Q: What surface of the target does the binder cover?

A: A largely helical face, with its neighboring loops, on a DUF4180 domain-containing protein from Shinella kummerowiae. All structures and binding outcomes here come from computation, not measurement.

Q: The target sequence is MDWIDMGGTKVLLLPVKGPQITTEADGNDVIGEAFSVEAELIAIPVERLGSSFLRLETRLAGTIFQKFVNYHLRCAIIGDIAPLLEGSKALRDFVRETNKGRSIWFVDDLDGLRAKLAREKA

The starting antibody Fv, numbered sequentially along each chain, is VH: EVQLQQSGPELVKPGASVKISCKASGYTSTYYYINWMKQSPEKSLEWIGEIEVDTGETTDNQKFKAKATLTVDKSSSTAYMQLKSLTSEDSAVYYCARTPRVYWGQGTSVTVSS VL: DIVLTQSPASLAVSLGQRATISCRASESGSSSDDHIMQWYQQKPGQPPKVLIYATSNLASGVPARFSGSGSGTDFSLNIHPVEEDDIAMYFCQQISEKHITFGGGTKLEIK

One variant pairs heavy T55E with heavy P100S. T55 grazes target R102, and P100 rests on target H72 and L73. What is the expected affinity change?

A: A decrease. S100 meets target F35 and hydrogen-bonds to E38, while E55 still only grazes R102. Heavy E52 loses its salt bridge to R102. Proline's rigidity may support CDR-H3, but either edit could be responsible.

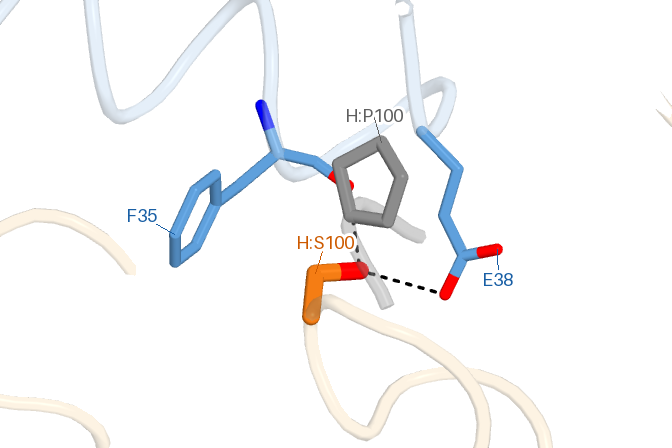
Heavy P100S near target F35 and E38, with the old binder laid onto the new pose (old side chain gray, new orange, target blue). In every panel, a dashed line is a polar contact in that particular model; a bond that most other predictions lack is treated as absent in the text.

Q: Light N57 in CDR-L2 lies against target G32. Does light N57K give the target a stronger predicted partner?

A: No, an equivalent one. Lysine adds contact with target N28 and a salt bridge to D29, but light D34 and I36 lose backbone hydrogen bonds, perhaps cancelling the gain.

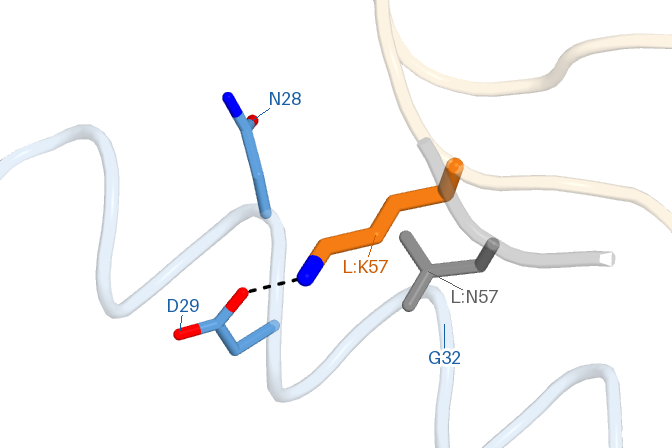
Light N57K with target N28, D29 and G32.

Q: Light I36 in CDR-L1 touches target N28, I31, K67 and Y71. True or false: light I36N is predicted to favor binding.

A: False; binding would be about unchanged. Asparagine keeps only the Y71 contact, so isoleucine's wider reach seems dispensable.

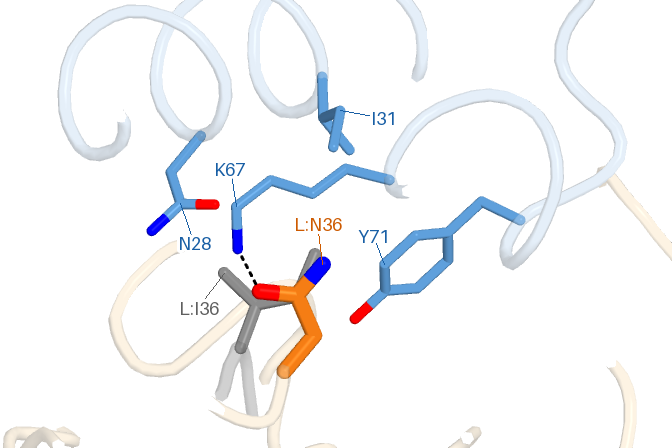
Light I36N with target N28, I31, K67 and Y71.

Q: Suppose that isoleucine changes through light I36E, together with heavy S29D, where serine hydrogen-bonds to target E40. Would the modelled binder hold on more firmly?

A: No, less firmly. E36 forms a salt bridge with target K67, but D29 puts a negative charge beside E40. Repulsion is plausible, though neither edit is isolated.

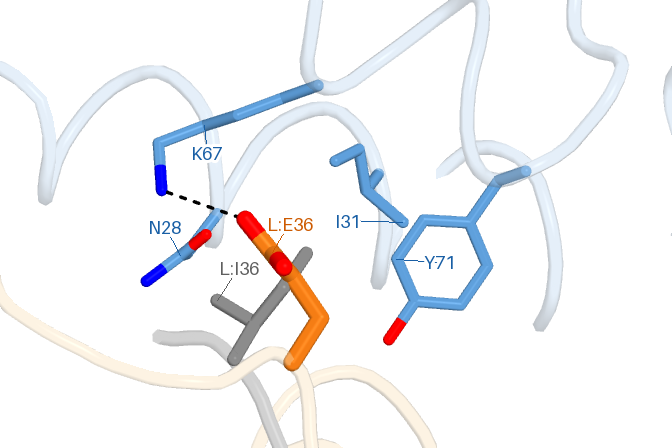
Light I36E with target N28, I31, K67 and Y71.

Q: Light M37 makes no steady target contact. What affinity change is expected from light M37Y?

A: An increase, making this the running best. Tyrosine has no steady contact either, but its neighbors rearrange: light D34 trades its backbone bond from target K67 to N70 and touches Q66, while light H35 picks up K67. The ring probably reshapes CDR-L1.

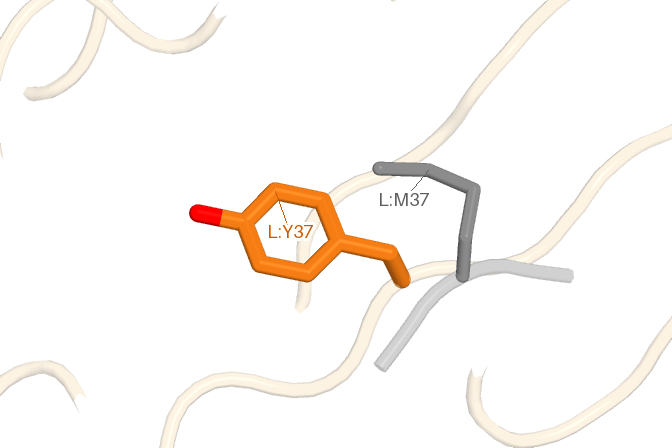
Light M37Y, with no target residue close enough to draw.

Q: Light S96 in CDR-L3 just brushes target N70. Does light S96Y make a stronger predicted partner than the running best?

A: No, a weaker one. Tyrosine gains no grip, and light D34, H35 and Q38 lose contacts with target Q66, K67 and Y71, respectively. Its bulk may disturb CDR-L1.

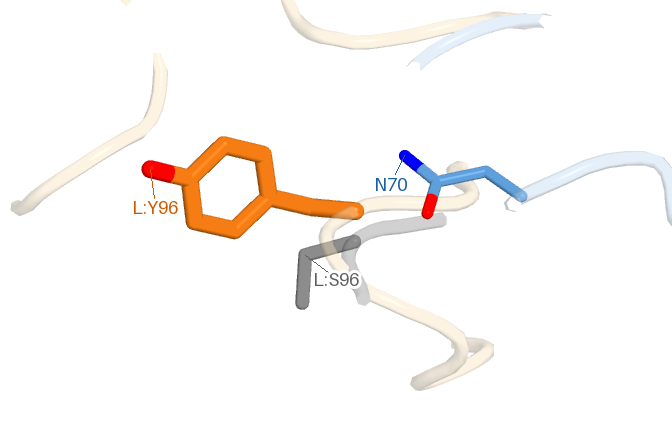
Light S96Y with target N70.

Q: Heavy Y33 sits against target H72, and heavy R101 forms a salt bridge with target E38. True or false: heavy Y33F with heavy R101F should favor binding in the model.

A: True, and both are carried forward. F33 keeps H72, while F101 has no steady contact. Heavy T99 now nestles against target Y71 and H72, and heavy P100 against F35. Better seating of CDR-H3 may outweigh the lost bridge, but the credit cannot be divided.

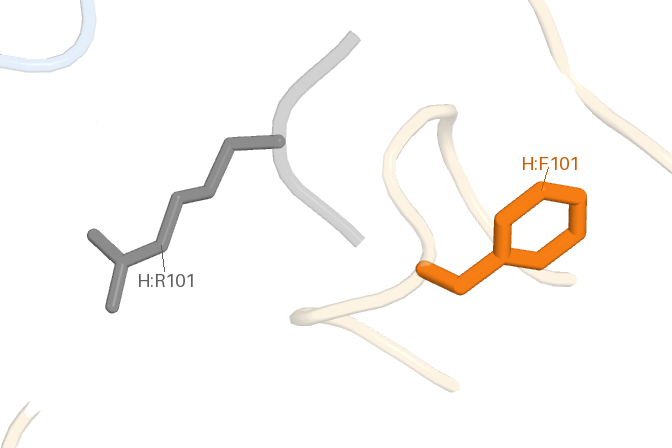
Heavy R101F, with the old binder laid onto the new pose and no target residue close enough to draw.

Q: Heavy T99 touches those two target rings, and light D34 contacts target T63, Q66 and N70. With heavy T99E and light D34G, would the predicted hold be firmer?

A: No, far less firm. No reliable pose emerges, so contacts cannot explain it. Burying a charge against the rings could be costly, as could loosening CDR-L1 with glycine.

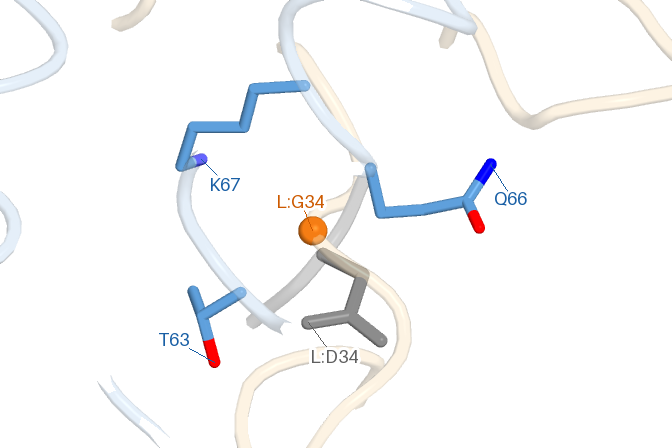
Light D34G, laid onto the earlier design's pose, with target T63, Q66 and K67.

Q: Heavy Y27 has no steady contact, and heavy T55 skims target R102. What is the expected affinity change for heavy Y27W with heavy T55I?

A: None to speak of. W27 makes no lasting contact and I55 still skims R102, so both appear peripheral.

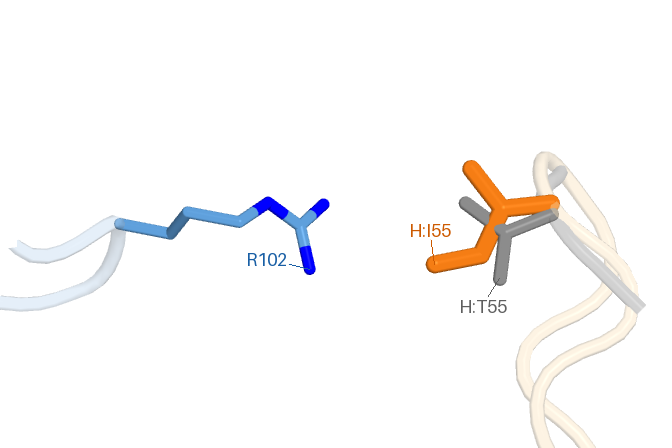
Heavy T55I with target R102.

Q: Heavy T99 still rests on target Y71 and H72. Does heavy T99Y yield a stronger predicted partner?

A: No, a weaker one. Tyrosine also reaches target F35, but the pose shifts and heavy P100 loses Y71. The space seems to suit a smaller residue.

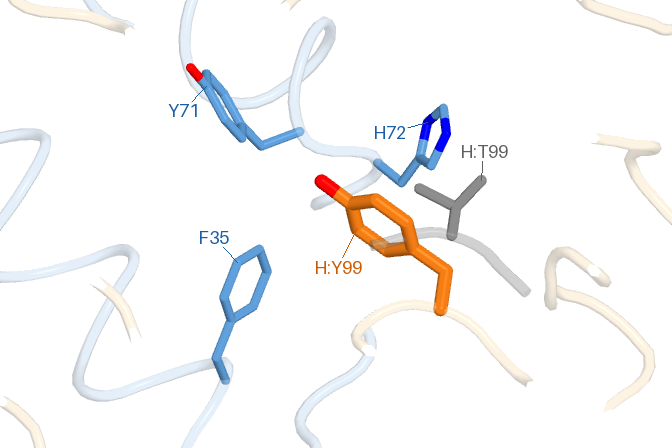
Heavy T99Y with target F35, Y71 and H72.

Q: Light D33 lies near the like-charged target E24 and has a backbone bond to K67. True or false: light D33N would favor predicted binding.

A: False; it would be essentially unaffected. Asparagine touches E24 and keeps the bond, suggesting that the repulsion costs little.

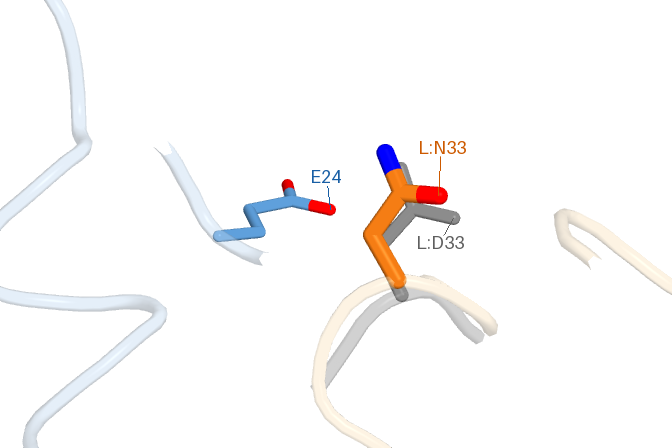
Light D33N with target E24.

Q: Heavy Y31 lies on target E40 and R74 and hydrogen-bonds to the H72 backbone, while heavy F33 rests on H72. Would heavy Y31E with heavy F33M hold on more firmly in the model?

A: No, much less firmly, and no pose can be trusted. Two aromatic rings disappear and an acid may land near E40. Either could matter.

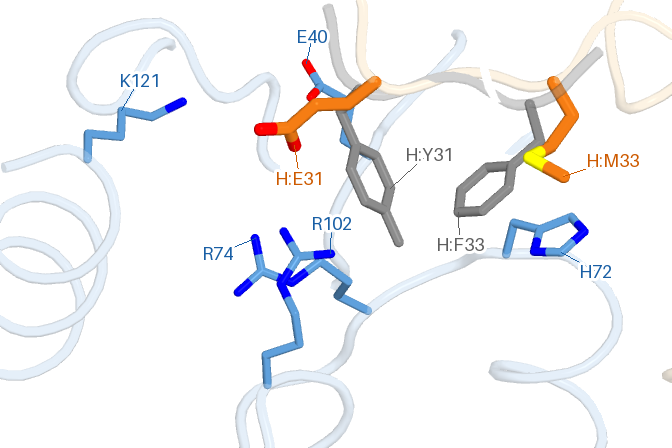
Heavy Y31E and F33M with target E40, H72, R74, R102 and K121.

Q: Light D34 hydrogen-bonds to target T63, touches Q66 and has a backbone bond to N70. What is the expected affinity change for light D34G alone?

A: An increase, giving a new running best. Glycine keeps the N70 bond and seems to let the loop resettle. Light S31 bonds to target E24, light S32 to T63, and light D33 leaves E24 for a salt bridge with R59. This points to heavy T99E as the problem in the earlier pairing.

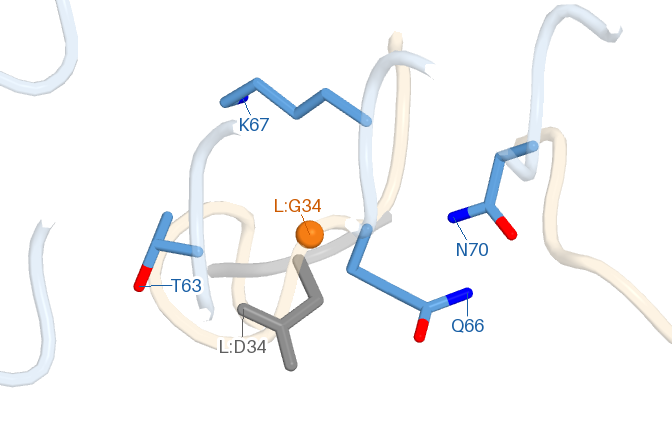
Light D34G with target T63, Q66, K67 and N70.

Q: Light D33 now pairs with target R59, and framework residue light Y53 leans on target F35. Do light D33S and light Y53L together make a stronger predicted partner?

A: No, a weaker one. S33 hydrogen-bonds to target T63 and L53 still touches F35, but the R59 bridge and light S31's bond to E24 are gone. Losing either the charge or the ring could explain it.

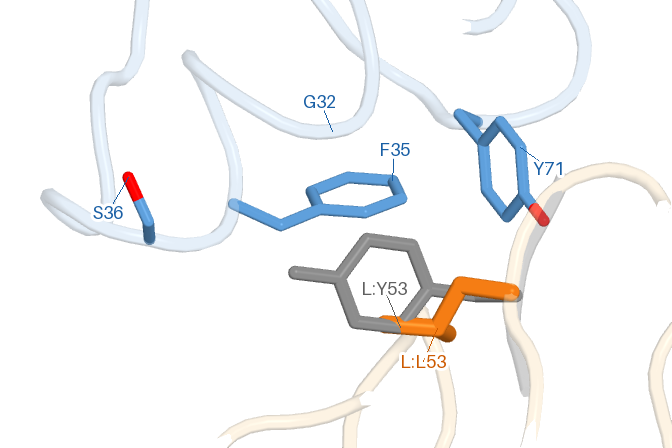
Light Y53L with target G32, F35, S36 and Y71.

Q: Heavy R98 forms a salt bridge with target E38. True or false: heavy R98N is predicted to favor binding.

A: False; binding would stay about the same. Asparagine makes no steady contact, so that bridge apparently adds little.

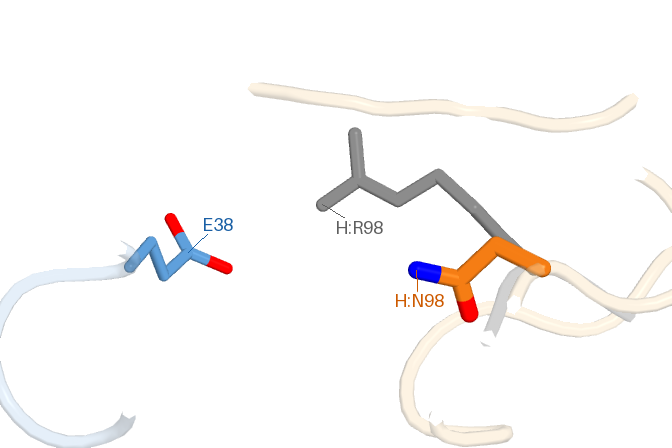
Heavy R98N with target E38.

Q: Which design is best overall?

A: The one carrying light M37Y, light D34G, heavy Y33F and heavy R101F. It has a confidently modelled interface and is predicted to bind far better than the start.

Its sequence is VH: EVQLQQSGPELVKPGASVKISCKASGYTSTYYFINWMKQSPEKSLEWIGEIEVDTGETTDNQKFKAKATLTVDKSSSTAYMQLKSLTSEDSAVYYCARTPFVYWGQGTSVTVSS VL: DIVLTQSPASLAVSLGQRATISCRASESGSSSDGHIYQWYQQKPGQPPKVLIYATSNLASGVPARFSGSGSGTDFSLNIHPVEEDDIAMYFCQQISEKHITFGGGTKLEIK

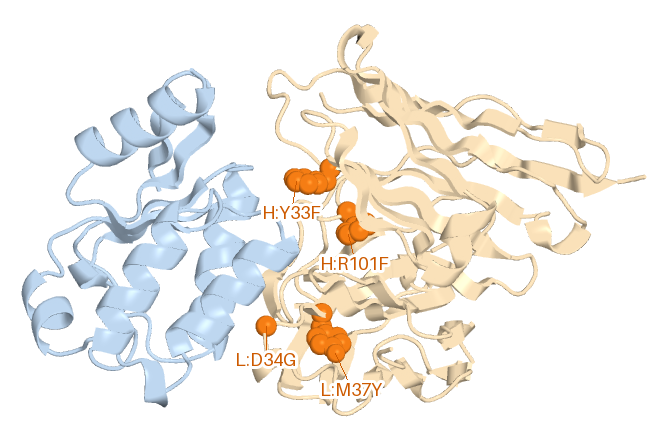
The final complex, with the target pale blue, the binder pale orange and side chains that differ from the start as orange spheres.

Q: What does this target want from a binder?

A: The predictions favor close packing around target F35, Y71 and H72, with aromatics at heavy 31 and 33, a small, uncharged threonine at heavy 99, and proline at heavy 100. Light Y53 covers F35, and heavy E52 pairs with target R102. Several of these preferences rest on paired edits.

In CDR-L1, they favor tyrosine at light 37 and glycine at light 34, with light D33 then reaching target R59. Salt bridges to target D29 or E38 seem optional. They disfavor bulk at heavy 99 or light 96 and, more tentatively, acids at heavy 99 or near target E40.